The target was a Rieske (2Fe-2S) protein from Gemmatimonadaceae, or possibly one domain of it. Its site combined strands and loops, where lysines and arginines lay among a few nonpolar side chains.

Target sequence: MHRATRRADGTAKYPIPAVDGATIDADNEVILVRTGGKVMAFALSCPHQRAMLKIKGGDTAFLCPKHKSEYRIDGEYIRGRATRSMDRRAITKDGRELVVDVDSVIQSDEDAAGWAAASVSV

The starting binder was a nanobody (VHH): QVQLVESGGGLVQPGGSLRLSCAASGSSIKGDIVGWYRQAPGEQRESVASMDSEGDIDYADSVKGRFTISRDNAKNTVALQMNSLKPEDTAVYYCHAIELGGYTFEDYWGQGTQVTVSS

In silico complex, binder last:
Amino acid sequence: MHRATRRADGTAKYPIPAVDGATIDADNEVILVRTGGKVMAFALSCPHQRAMLKIKGGDTAFLCPKHKSEYRIDGEYIRGRATRSMDRRAITKDGRELVVDVDSVIQSDEDAAGWAAASVSV
Amino acid sequence: QVQLVESGGGLVQPGGSLRLSCAASGSSIKGDIVGWYRQAPGEQRESVASMDSEGDIDYADSVKGRFTISRDNAKNTVALQMNSLKPEDTAVYYCHAIELGGYTFEDYWGQGTQVTVSS
């Protein structure tokens, strides 16, 4: 898997995933998920206490290991101590690549509409 | 891969005590997040107690001060001491383990053991 290079404008580029599933870029703290004809990007850290999120085998769910907050593969909160869904990163399609904002996040409890819209169709 | 088998459930009067035990096999639970869940009929399964690999413990508010989770990594077991039991503690209790990888996790469940608190 080619490692994405962080650009001077605070973005990283990724190839569009060929199949559904999750890819982690730990250097840029990005989780890239393809599911349901869409790609989303998330912060690698849990919203609650910034622990590194873990992915269930088969790429079906996320878990924060500190207090067992659980999230769907599309980042939606299921249960646990977290008070919001996984933080999304802004993402756009640029030709055959995805451009992800690695300097900031969109929080579901501050900008629900922006959070829901932070995806690209593939 | 971890297999979990619970024991120690049963019928007890209000105010009584039970100790649940969970024997793990297949691999060590050292490094896992371990815990107990319960599910009453018609209810969602809820976390009762959990312990991470560093010994940090989290209890549901409804059981704090009455229940104590412990683990013995050498014996590969998890226990739940339940004191001052109430009728609302009636449920099937499940042992749960989360095996953590670098970026991944797998969770494992026991078959459950019934706890009934009834006068």

Numbering runs sequentially along each chain, without an antibody scheme. Nothing was measured in a laboratory: both the structures and the effect of each swap came from computation.

Initially, the binder's CDR3 ran along the target's K54 to G57, with Y103 and F105 making backbone hydrogen bonds there. Its acidic residues formed salt bridges to the target: E54 and D56 with K66, D58 with R81, and D107 with K56. Each variant was built on, and compared with, the best design so far, called the reference. All swaps were in the binder.

With I33Y+F105T, predicted affinity fell sharply. In CDR1, I33 had rested on the target's P65 and K68, while in CDR3, F105 had covered K54, I55, K56, F62 and L63. The variant could not be placed reliably, so its contacts were unknown. A small, polar threonine may have covered that patch poorly, or tyrosine may have crowded position 33.

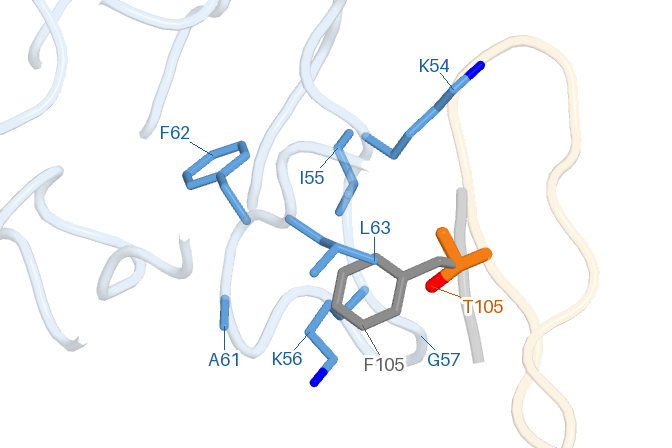
F105T beside the target's K54 to G57, F62 and L63, with the old side chain gray, the new one orange and target residues blue. In every panel, a dashed line is a polar contact in that particular model; the discussion ignores those that don't recur across predictions.

T104S+F105L came out far behind in the prediction. The binder's T104 had only grazed the target's K54 and I55, and leucine kept position 105 nonpolar while removing its ring. Both swaps were chemically mild, yet no dependable binding arrangement emerged to explain the loss.

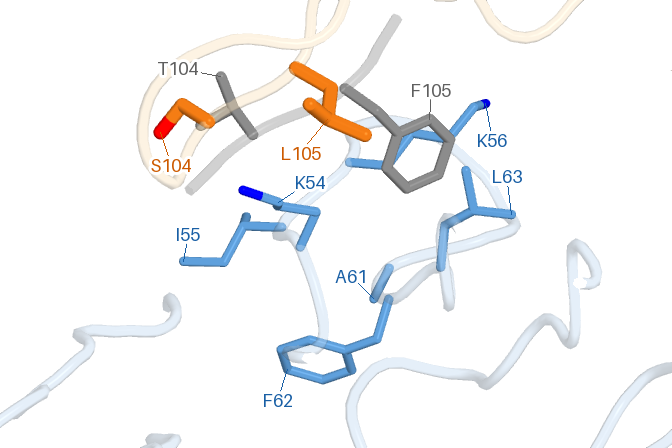
F105L and T104S near the target's K54, I55, K56, F62 and L63.

Predicted affinity also dropped steeply for F105L+D107N, again without a trustworthy model of the complex. Asparagine resembles aspartate in shape but has no charge, so it could not preserve D107's salt bridge with the target's K56. That was a plausible cost, though inseparable from the change at 105.

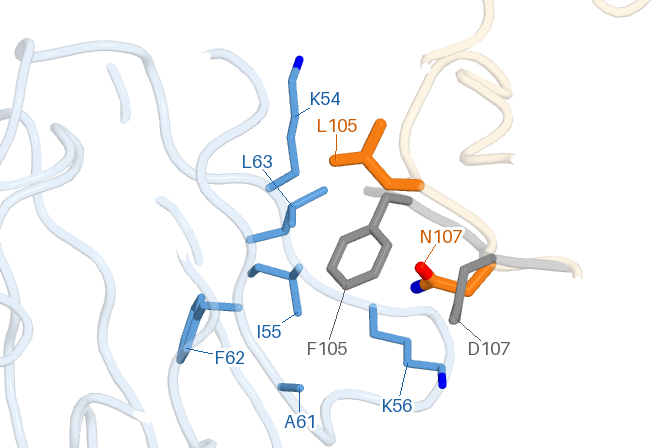
F105L and D107N, laid onto the earlier design's pose, beside the target's K54, K56 and L63.

G31F+F105L came out ahead in the prediction and became the reference. Position 31, in CDR1, had no lasting target contact as either residue. L105 gave up the ring's packing on the target's I55 and F62, but still lay against K54, K56 and L63 and kept both backbone hydrogen bonds, to I55 and G57.

Around the target's K68, the binder's S47 gained packing and S50 traded packing for a hydrogen bond, while I33 lost its contact and Y37 its hydrogen bond. The binder's Y59 also gained a backbone hydrogen bond to the target's R81. Leucine could evidently serve at 105, but after its two earlier losses the gain could not be assigned to it alone.

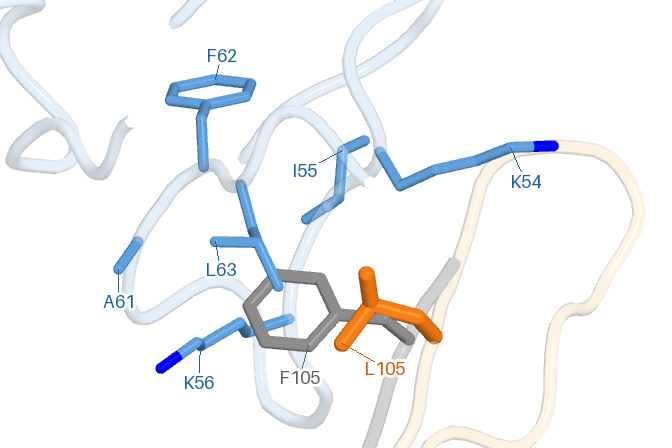
F105L among the target's K54, I55, K56, F62 and L63.

Y103D raised predicted affinity and was carried forward. The CDR3 tyrosine had spread across the target's I24, A26 and M52. Aspartate packed only on I24, while retaining the backbone pairing with I55, and the binder's G101 lost its hydrogen bond to K54. Since this lone swap helped despite shedding contacts, its negative charge may have suited the lysine-rich surroundings, although no new salt bridge appeared.

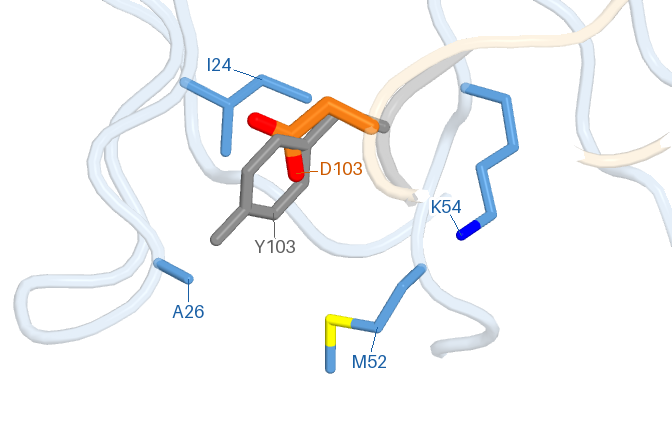
Y103D near the target's I24, A26, M52 and K54.

For S50E+L105I, predicted affinity fell a long way, and the binder's position became uncertain. S50, in CDR2, had hydrogen-bonded to the target's K68, and glutamate may have been too long for that spot despite its complementary charge. Isoleucine branches closer to the backbone than leucine, which could have disturbed the fit of 105 against the target's K54, K56 and L63.

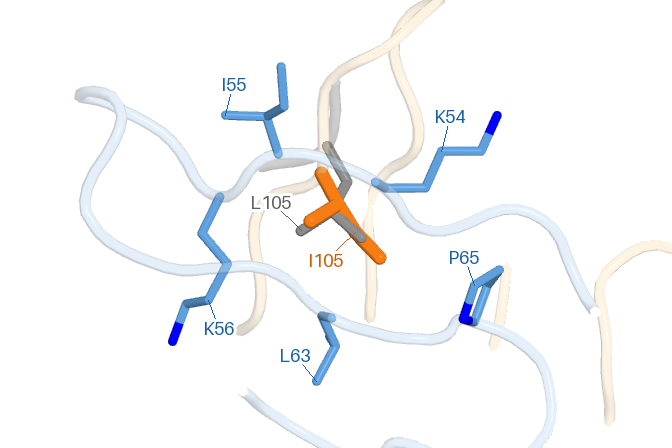
L105I beside the target's K54, I55, K56 and L63.

T104S alone left predicted affinity essentially unchanged, and the reference stood. Serine settled against the target's I55, where threonine had made only glancing contact with K54 and I55. The methyl group seemed dispensable here, which cautioned against blaming this swap alone for the earlier T104S+F105L result.

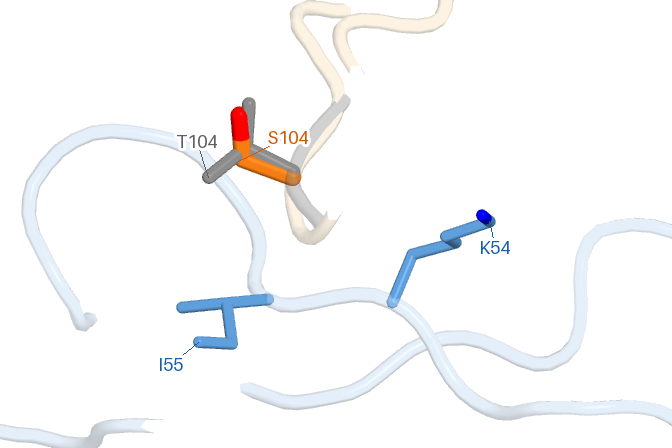
T104S next to the target's K54 and I55.

L105I+D107W finished well behind in the prediction, with no credible placement on the target. Tryptophan put a large neutral ring where the binder's aspartate had paired with the target's K56. Isoleucine at 105 had now appeared in two large losses, but each time alongside another potentially disruptive swap.

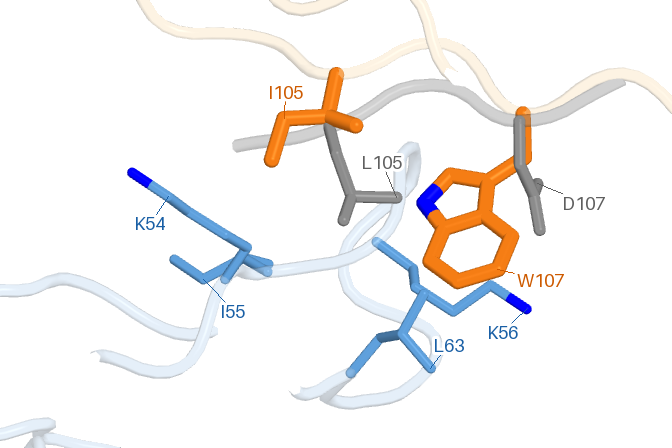
L105I and D107W, laid onto the earlier design's pose, near the target's K54, K56 and L63.

S50T+D103N lowered predicted affinity greatly. T50 packed on the target's K68 in place of serine's hydrogen bond, and the binder's I33 replaced S47 against that lysine. N103 kept aspartate's contacts with the target's I24 and I55 but lacked its charge. The lost hydrogen bond, the lost charge or both probably mattered, even though the binder's R45 no longer sat close to the like charges of the target's K56 and R79.

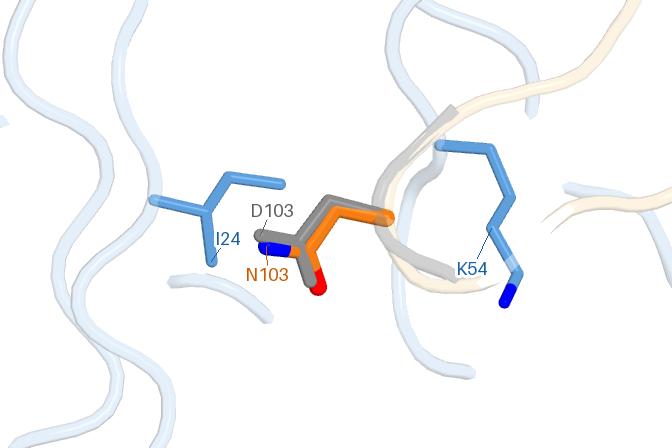
D103N beside the target's I24 and K54.

The prediction put D103L+T104A far behind. L103 still packed on the target's I24 and paired with the I55 backbone, A104 brushed K54 and I55 as threonine had, and the binder's R45 gained a backbone hydrogen bond to R79. These contacts did not explain the drop. Removing the charge at 103 was again a candidate, as was removing the hydroxyl at 104.

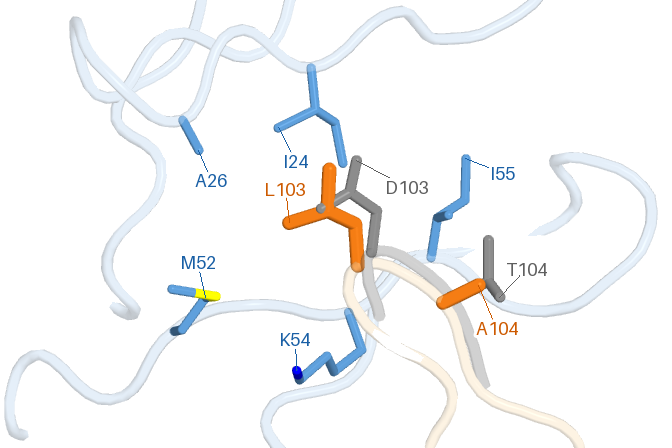
D103L and T104A near the target's I24, A26, M52, K54 and I55.

I33F+E106S came out about level in the prediction and was not kept. F33 extended the binder's packing from the target's P65 to K66, and the binder's I98 and L100 also gained contact with P65. In CDR3, E106 had only skimmed the target's G57, and serine made no steady contact. The added packing brought no net benefit, though opposing effects could have cancelled.

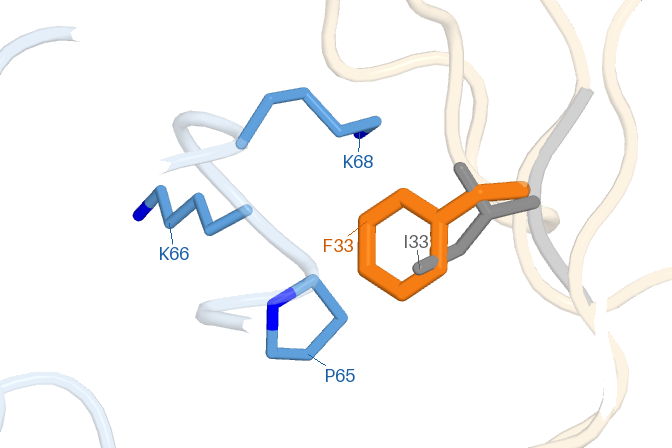
I33F beside the target's P65, K66 and K68.

Under L100Q+D107M, predicted affinity fell heavily. The binder's L100 had packed on the target's K54, whereas glutamine made only faint contact with K54 and P65. M107 lay against the target's K56 but could not form a salt bridge. A nonpolar contact and a charge pair were thus given up together, and either could have been costly.

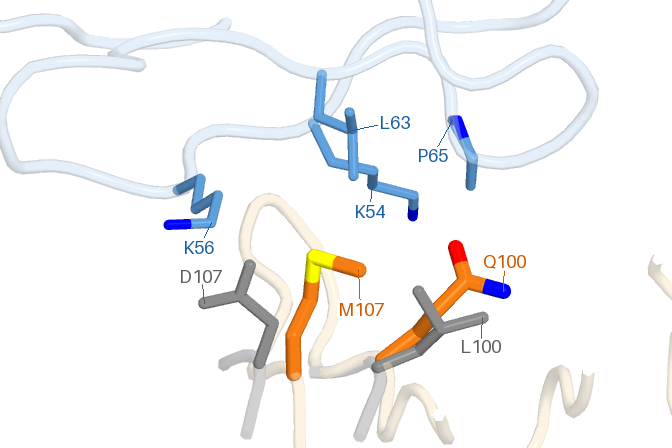
D107M and L100Q near the target's K54, K56, L63 and P65.

D103Y+L105F, which restored both original aromatic residues, trailed by a wide margin in the prediction. Y103 regained the target's A26 and M52, and F105 regained I55 and F62. The binder's I33 and S50 packed on the target's K68 as S47 left it, and its D56 formed a salt bridge with K66. Broader contact was therefore no guide to the outcome, which agreed with the earlier preference for aspartate at 103 but left the role of 105 unresolved.

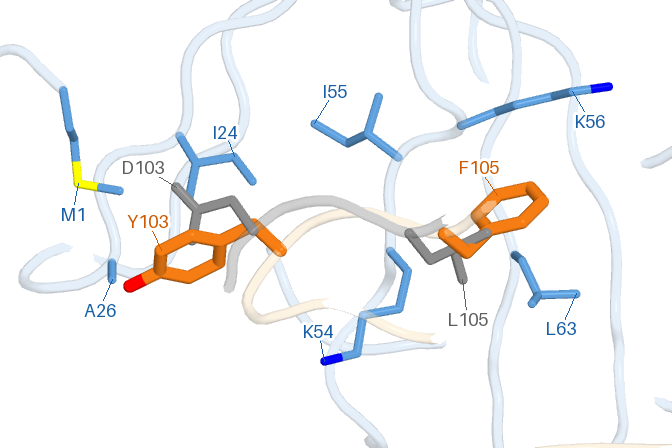
L105F and D103Y among the target's I24, A26, K54, I55, K56 and L63.

Predicted affinity fell with D58E. This CDR2 residue kept its salt bridge with the target's R81 and added packing on H67, while the binder's R45 lost its close approach to the target's K56. None of that looked harmful. The extra methylene perhaps made the pairing with R81 more strained or more costly to hold in place.

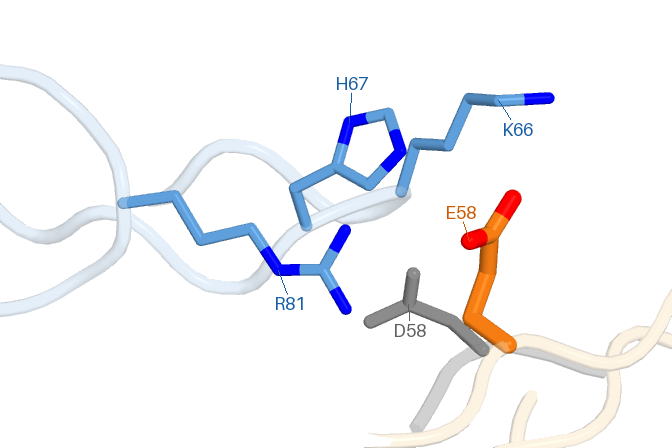
D58E near the target's K66, H67 and R81.

G101S+D107E moved ahead in the prediction and became the reference. Neither glycine nor serine at 101 made a steady target contact. E107 kept the salt bridge with the target's K56, while also coming near the like charge of E70. A longer reach may have suited K56, or serine may have steadied CDR3, but the two swaps were never separated.

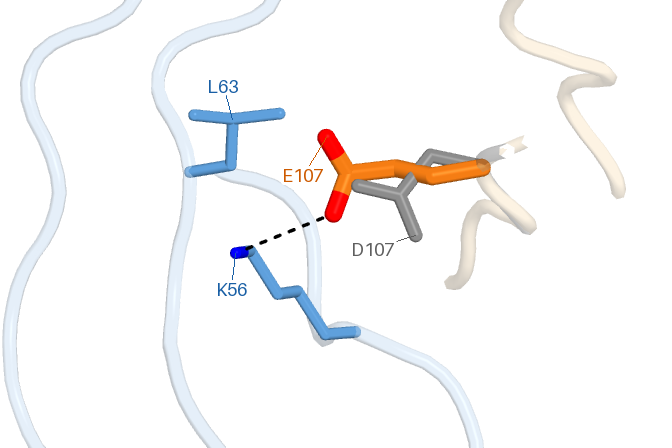
D107E beside the target's K56 and L63.

That variant was the best overall, carrying G31F+G101S+Y103D+F105L+D107E. It came out far ahead of the start in the prediction, with a confidently modelled interface.

Final sequence: QVQLVESGGGLVQPGGSLRLSCAASGSSIKFDIVGWYRQAPGEQRESVASMDSEGDIDYADSVKGRFTISRDNAKNTVALQMNSLKPEDTAVYYCHAIELSGDTLEEYWGQGTQVTVSS

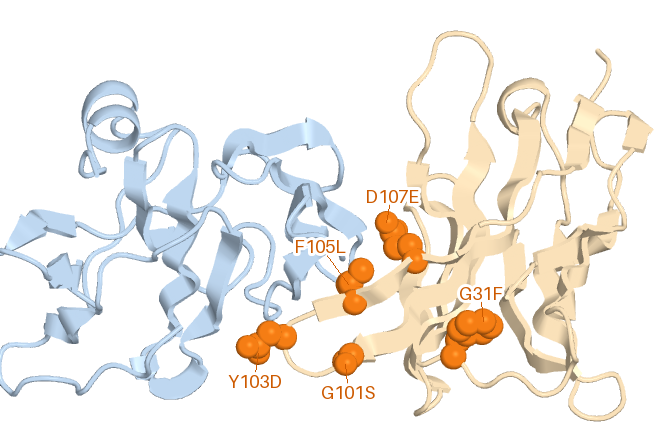
The whole final complex, with the target pale blue, the binder pale orange and side chains that differ from the start as orange spheres.

The predictions favored a binder whose CDR3 hydrogen-bonded along the target's backbone, through position 103 to I55 and position 105 to I55 and G57, with G102 bonding to K54. Nonpolar side chains supported this arrangement: L100 on the target's K54, and L105 across K54, K56 and L63. Beyond CDR3, the binder's Y37, S47 and hydrogen-bonding S50 surrounded the target's K68, and I33 rested on P65.

They also favored acidic side chains on the binder: aspartate over tyrosine at 103, aspartate over glutamate at 58 opposite the target's R81, and either acid at 107 opposite K56. Swaps to avoid, on evidence from paired changes only, were neutral residues at 103 or 107, threonine or isoleucine at 105, glutamine at 100, and side chains larger than serine at 50. Positions 33, 104 and 106 allowed some variation, and extra packing by itself was no reason to expect higher predicted affinity.